# Designing a Minibinder Against TsaE

The target was TsaE, a tRNA threonylcarbamoyladenosine biosynthesis protein, from an unclassified member of Candidatus Omnitrophota. Its sequence may represent a single domain.

Target sequence: MDRFTTVSAEETEQIGKRIGRRLKAGDIVALEGPLGSGKTTLVKGIAKGLGVKNEEAVASPTYVLIREYEARQPIYHMDWYRLSKVEGPDRLLTEECFNSRGITVVEWAERGKNLFPKTCIWIVLKYEGLANRAIEIVGLEI

The site combined a strand running from Leu65 to Tyr69, the nearby Val64 and Tyr76, and a largely helical stretch from Gly88 to Cys97. All structures and outcomes here came from computation, with no binding measured.

Starting binder, 64 residues: LPGMTILAFLRLVRREGRPMALPVRDRDGRDWVVVVYPSPDDPNLFRVEKFPASRRAEAEARVQ

Structure prediction before any mutation:
């Protein structure tokens, strides 16, 4: 099963929690979807599934930002919303996170799609009606 | 600070509590200066700004 439909933020967060429970050191999670599709809600769930120490600290970064959370593994949460291209130091930082023992989670991952290894977990969030979201997961079974 | 990764530099910036600059060379051999800003209200959040080496003076001004 690689497709889910959710009807609330709580359901989206629960899918995230199931994902986080399955993640291993060094895993890379790429999130694609329009503004307001639930990417940050999914990240909150993922962090909870990884046992994040401070759940209230999980928020979407603005600008070229990185957040580091303490959890079962360090979580490196990047948001590429403001980037037109992932190059130079932005690419270096990304590769350092990818090669770490932590979990890397990237919002707006399509802005640097070519940087992701084939082993990454790619998640697409879509609107599906007014209140519903579709979540399509490639590279992980939950 | 030669050879320090940007990721390690984030942790140094968190400890020092002030903006700091790191020279880096990318995979294409281009030289940059990275300025990292800690967030006073969120110890987990960093803003990362990049300057080509030709604009080093602007980077240095950010950390003055």
């Amino acid at each position: 099963m690689d497709r889910f439909t959710t009807v609330s933020a709580e359901e989206t967060e629960q899918i995230g929690k199931r994902i986080g429970r399955r993640l291993k050191a060094g895993d890379i999670v790429a999130l694609e979807g329009p503004l307001g599709s639930g990417k940050t809600t999914l990240v909150k769930g993922i962090a909870k599934g990884l046992g994040v120490k401070n759940e209230e600290a999980v928020a979407s970064p603005t600008y070229v930002l990185i957040r580091e959370y303490e959890a079962r593994q360090p979580i490196y949460h990047m948001d590429w919303y403001r980037l037109s291209k992932v190059e130079g130091p932005d690419r270096l930082l990304t590769e350092e996170c990818f090669n770490s023992r932590g979990i890397t989670v990237v919002e707006w991952a399509e802005r640097g799609k070519n940087l992701f290894p084939k082993t990454c977990i790619w998640i697409v969030l879509k609107y599906e009606g007014l209140a519903n979201r579709a979540i399509e997961i490639v590279g992980l079974e939950i | 600070l030669p050879g320090m990764t940007i990721l390690a530099f984030l942790r140094l910036v968190r400890r020092e509590g002030r903006p700091m600059a790191l020279p880096v060379r990318d995979r294409d051999g281009r030289d940059w200066v990275v300025v990292v800003y800690p967030s006073p209200d969120d110890p987990n959040l960093f803003r990362v700004e990049k300057f080509p080496a030709s604009r080093r003076a602007e980077a240095e001004a950010r950390v003055q």

The binder's first helix lay against target Leu93 and Glu96, its sheet covered Pro89, and its third strand ran beside the target's strand.

## 1. Position 34

With leucine in place of Val34, the predicted change was affinity-neutral. Either side chain, projecting from the binder's second strand, rested on target Pro89. Neighboring hydrophobic contacts shifted, but the extra carbon reached nothing new, and the starting design remained the current lead.

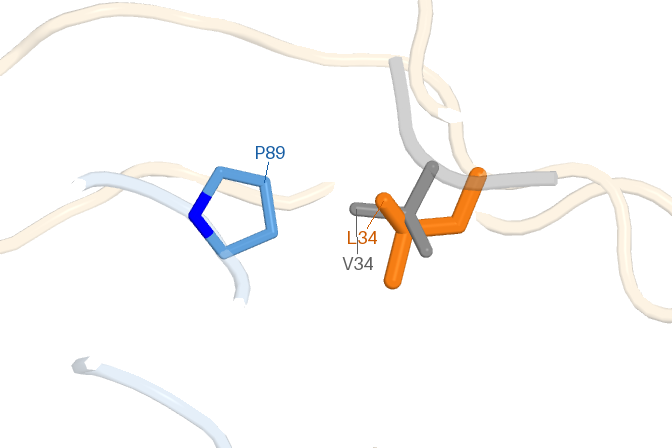
Leucine in place of Val34 beside target Pro89, with the old side chain gray, the new one orange and target residues blue. Dashes in these pictures mark polar contacts in a single prediction; the text goes by what most predictions agree on, which may be fewer bonds.

## 2. Positions 6 and 47

Arginine in place of Ile6, together with valine in place of Arg47, was predicted to be unfavorable for binding. In the binder's first helix, Ile6 had touched target Pro89 and Leu93. Arginine traded Pro89 for Leu92 and added a salt bridge to Glu96, while Val47 pressed more fully against target Val64. A charge among hydrophobic residues may have been costly, but neither substitution was tested alone. Both were dropped.

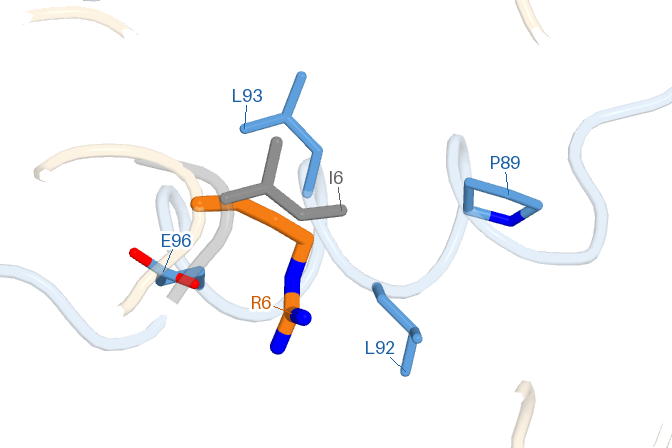
Arginine in place of Ile6, with target Pro89, Leu92, Leu93 and Glu96.

## 3. Position 44

The computed effect of leucine in place of Asn44 was positive. This binder loop residue gave up its contact and backbone hydrogen bond with target Glu68 and settled against Tyr69. Binder Phe46 also lost its backbone bond to target Ile66. Burying leucine against an aromatic ring plausibly outweighed those losses, and the variant became the current lead.

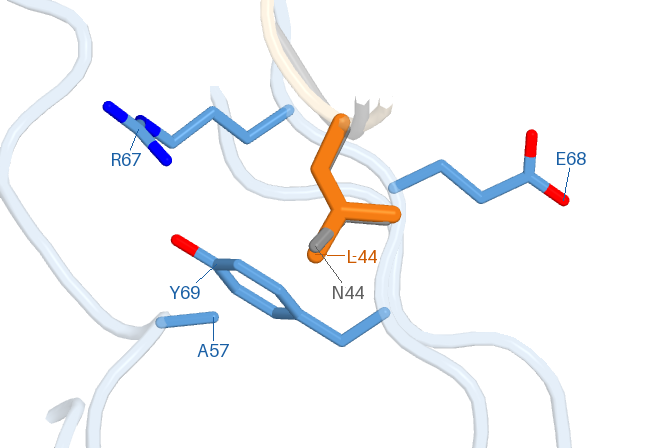
Leucine in place of Asn44, with target Ala57, Arg67, Glu68 and Tyr69.

## 4. Position 44

Set against the current lead, the variant with valine in place of Leu44 was modelled as an equivalent binder. Valine kept the contact with target Tyr69, touched Glu68 and restored the backbone bond to it. Reaching Tyr69 may therefore have mattered more than that bond. Leu44 stayed.

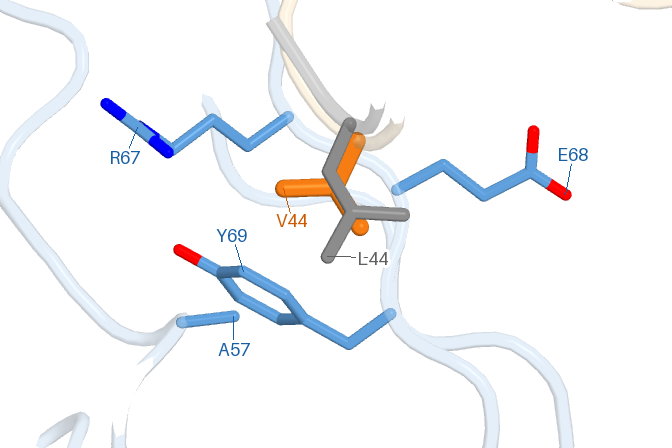
Valine in place of Leu44, with target Ala57, Arg67, Glu68 and Tyr69.

## 5. Positions 44 and 48

With asparagine in place of Leu44 and aspartate in place of Val48, the binder was expected to bind more avidly than the current lead, and it took over that role. Asn44 left target Tyr69 and bonded again to the Glu68 backbone. Asp48, in the third strand, touched target Leu65 as valine had, despite bringing a like charge near Asp90. Binder Phe46 gained backbone bonds to target Leu65 and Ile66, and Arg47 met Val64.

Because position 44 had reverted, this design differed from the start only by Asp48, which thus accounted for the predicted gain over the start. Better pairing of the strands was a plausible reason.

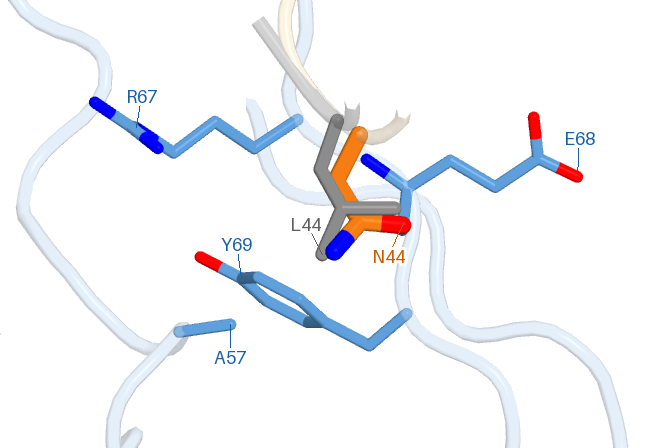
Asparagine in place of Leu44, with target Ala57, Arg67, Glu68 and Tyr69.

## 6. Position 50

Tyrosine in place of Lys50 brought a predicted loss in affinity. Both residues lay against target Pro89 and Asp90, but lysine's salt bridge to Asp90 became a hydrogen bond. The positive charge probably mattered, especially with binder Asp48 close to the same carboxylate. Lys50 was retained.

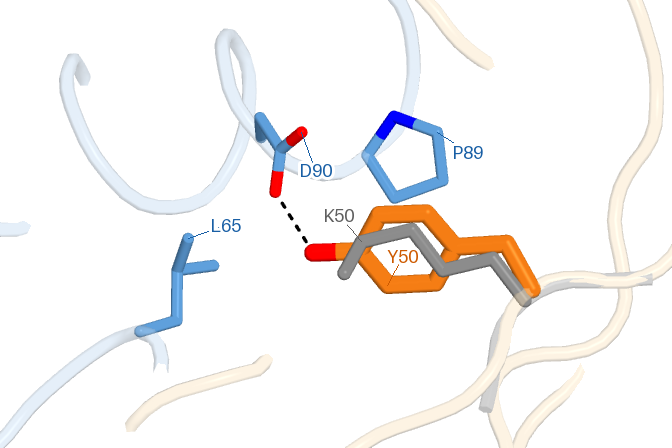
Tyrosine in place of Lys50, with target Leu65, Pro89 and Asp90.

## 7. Position 26

In the modelled complex, asparagine in place of Asp26 was an affinity-reducing change and was discarded. This first-strand residue still touched target Gly88 and even gained a hydrogen bond to its backbone. However, binder Val24, Arg27 and Arg47 lost close contact with target Leu92, Glu95 and Val64, respectively. The new bond may have come at the expense of the wider fit.

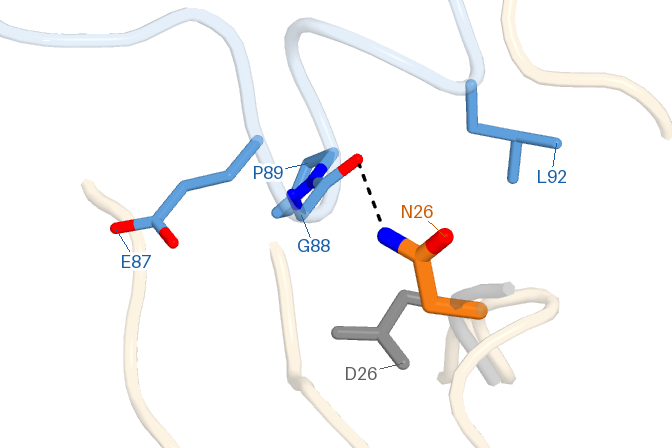
Asparagine in place of Asp26, with target Glu87, Gly88, Pro89 and Leu92.

## 8. Position 45

Alanine in place of Leu45 was computed to be favorable for binding. The small side chain, in the third strand, preserved leucine's contacts with target Val64 and Arg67. Next door, binder Asn44 shifted from resting on target Glu68 to resting on Tyr69, and added a hydrogen bond to the Glu68 backbone. Removing bulk apparently let the loop seat better. This variant became the current lead.

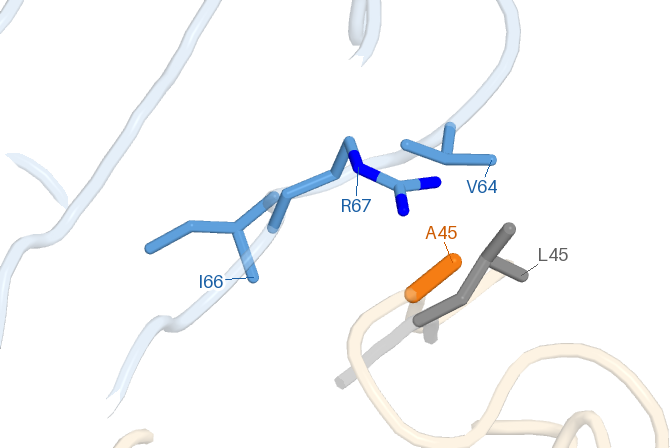
Alanine in place of Leu45, with target Val64, Ile66 and Arg67.

## 9. Position 5

The predicted effect of glycine in place of Thr5 was neutral. Threonine, just before the binder's first helix, had leaned on target Glu96. Glycine only grazed it, and binder Ile6 lost its nonpolar contact there too. These contacts seemed to contribute little, and the current lead stood.

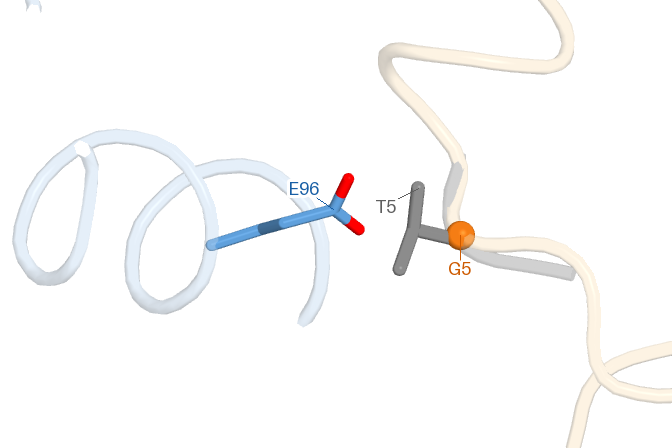
Glycine in place of Thr5, beside target Glu96.

## 10. Position 32

The variant with histidine in place of Trp32 was predicted to bind as well as the current lead. Tryptophan, in the second strand, had spanned target Gly88 and Pro89, whereas the smaller ring covered only Pro89. That coverage appeared sufficient, but Trp32 stayed.

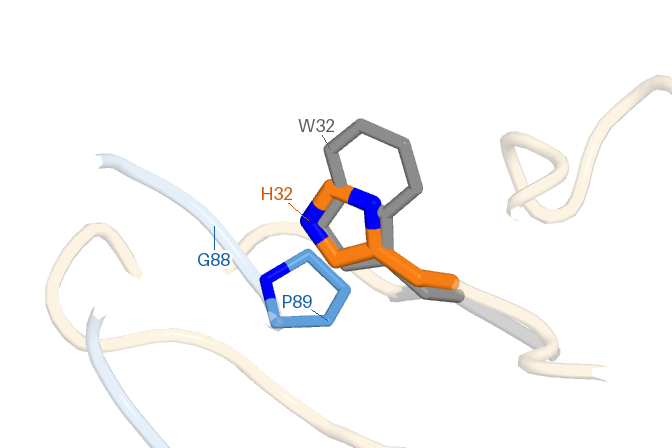
Histidine in place of Trp32, with target Gly88 and Pro89.

## 11. Position 27

With histidine in place of Arg27, the binder was expected to hold the target about as avidly as before. The loop arginine had formed a salt bridge with target Glu95 while sitting against the like-charged Arg91. Histidine hydrogen-bonded to Glu95 and touched Arg91 and Leu92. Lost attraction and relieved repulsion may have cancelled, and the substitution was not kept.

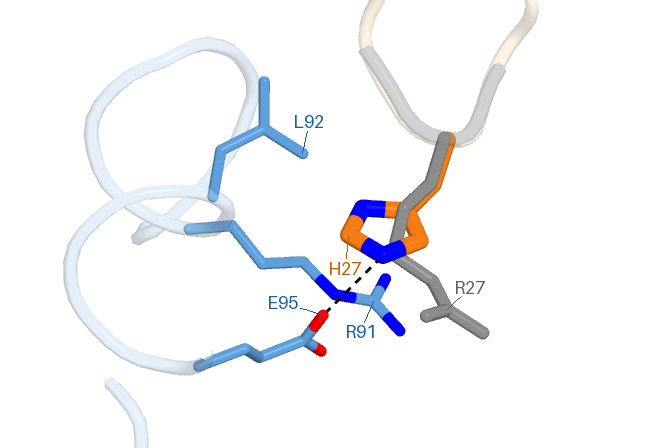
Histidine in place of Arg27, with target Arg91, Leu92 and Glu95.

## 12. Position 11

Valine in place of Arg11 gave essentially no change in computed affinity. From the first helix, arginine had made a salt bridge to target Glu68 and a hydrogen bond to Tyr76, while valine made no lasting contact. Binder Arg14 still paired with Glu68, and Phe46 now touched it, perhaps compensating. The current lead was unchanged.

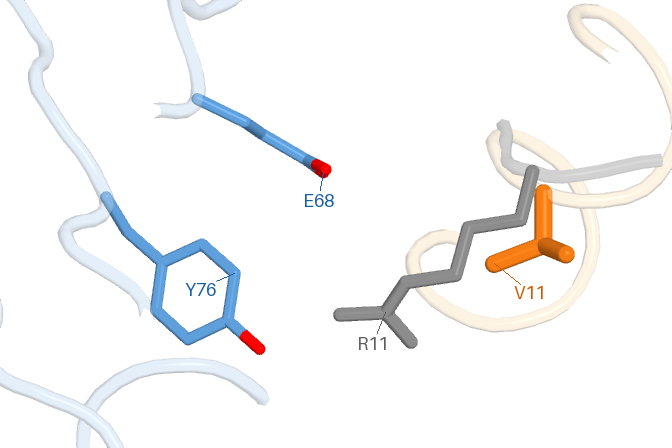
Valine in place of Arg11, with target Glu68 and Tyr76.

## 13. Position 27

Lysine in place of Arg27 was modelled as an affinity-neutral change. It kept the salt bridge to target Glu95 and stood clear of Arg91, but gave up arginine's close packing with both. As with histidine, a polar link to Glu95 seemed enough. Arg27 remained.

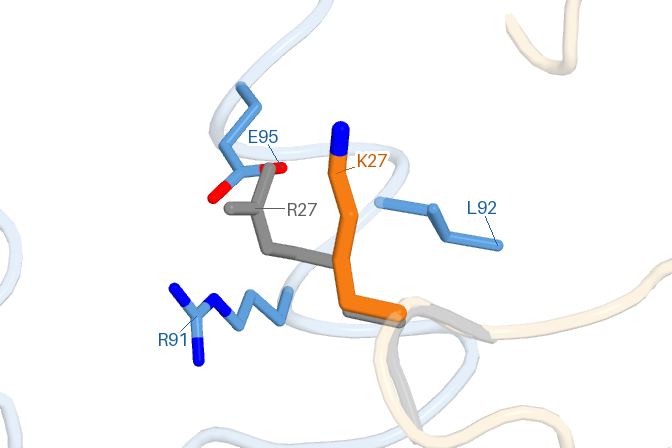
Lysine in place of Arg27, with target Arg91, Leu92 and Glu95.

## 14. Positions 24 and 48

Leucine in place of Val24, combined with isoleucine in place of Asp48, was predicted to be unfavorable for binding. Leu24 kept valine's contacts with target Pro89 and Leu92. Ile48 removed the like charge near target Asp90 but only brushed Leu65, Ile66 and Leu93. Binder Phe46 lost its backbone bond to Leu65, and Arg47 left Val64. This loosening of the strand fitted the earlier result at position 48, although Leu24 could also have contributed. Neither was kept.

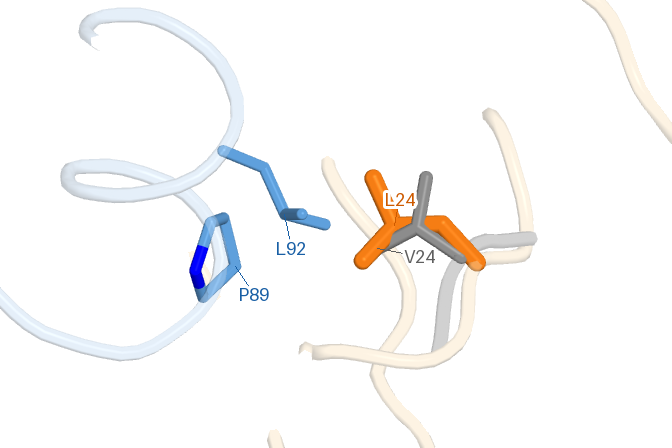
Leucine in place of Val24, with target Pro89 and Leu92.

## 15. Positions 34 and 46

The computed effect of proline in place of Val34 with tryptophan in place of Phe46 was neutral. Pro34 still met target Pro89. Trp46 preserved the backbone bonds to target Leu65 and Ile66 and extended its reach from Ile66 to Glu68. Meanwhile binder Arg14 lost its salt bridge to Glu68, and Val24 left Pro89. Gains and losses may have balanced, and the current lead stood.

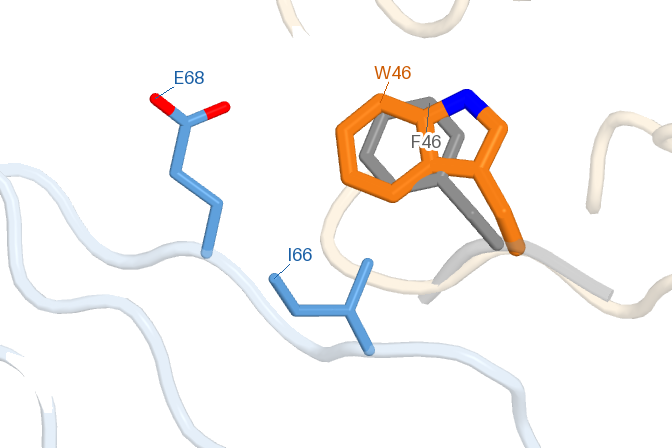
Tryptophan in place of Phe46, with target Ile66 and Glu68.

## 16. Position 5

The variant with serine in place of Thr5 was predicted to be equivalent to the current lead. Like glycine, serine scarcely reached target Glu96, again suggesting that this side chain added little. Thr5 was retained.

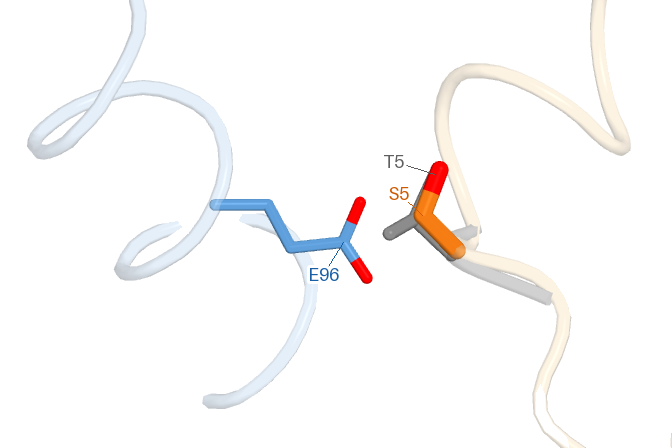
Serine in place of Thr5, beside target Glu96.

## What the target wanted

The best design came from step 8, with alanine in place of Leu45 and aspartate in place of Val48. Its modelled interface was confident, and its predicted binding was far better than that of the start.

Final sequence: LPGMTILAFLRLVRREGRPMALPVRDRDGRDWVVVVYPSPDDPNAFRDEKFPASRRAEAEARVQ

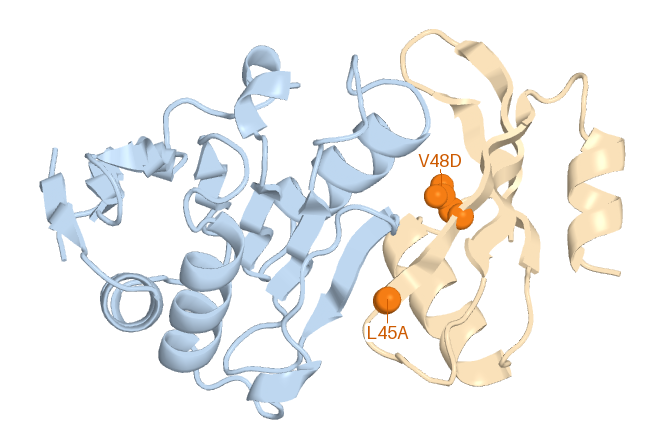
The final complex, with the target pale blue, the binder pale orange and the side chains that differ from the start as orange spheres.

The predictions favored close pairing with the target's Leu65 to Glu68 strand through the backbones of binder residues 44 and 46. They preferred small alanine at 45, aspartate at 48 and a residue at 44 able to reach target Tyr69.

Along the target's helical stretch, binder Ile6, Leu7, Val24, Trp32 and Val34 supplied hydrophobic cover for Pro89, Leu92 and Leu93, though Leu7 was never varied. The models favored keeping a positive charge at 50, opposite target Asp90, and aspartate at 26, beside Gly88. Positions 5, 11, 27, 32 and 34 tolerated the alternatives tried.

The predictions argued against tyrosine at 50, asparagine at 26, Arg6 paired with Val47, and Leu24 paired with Ile48. They favored a well-seated interface overall, and an added hydrogen bond or salt bridge did not by itself ensure a gain.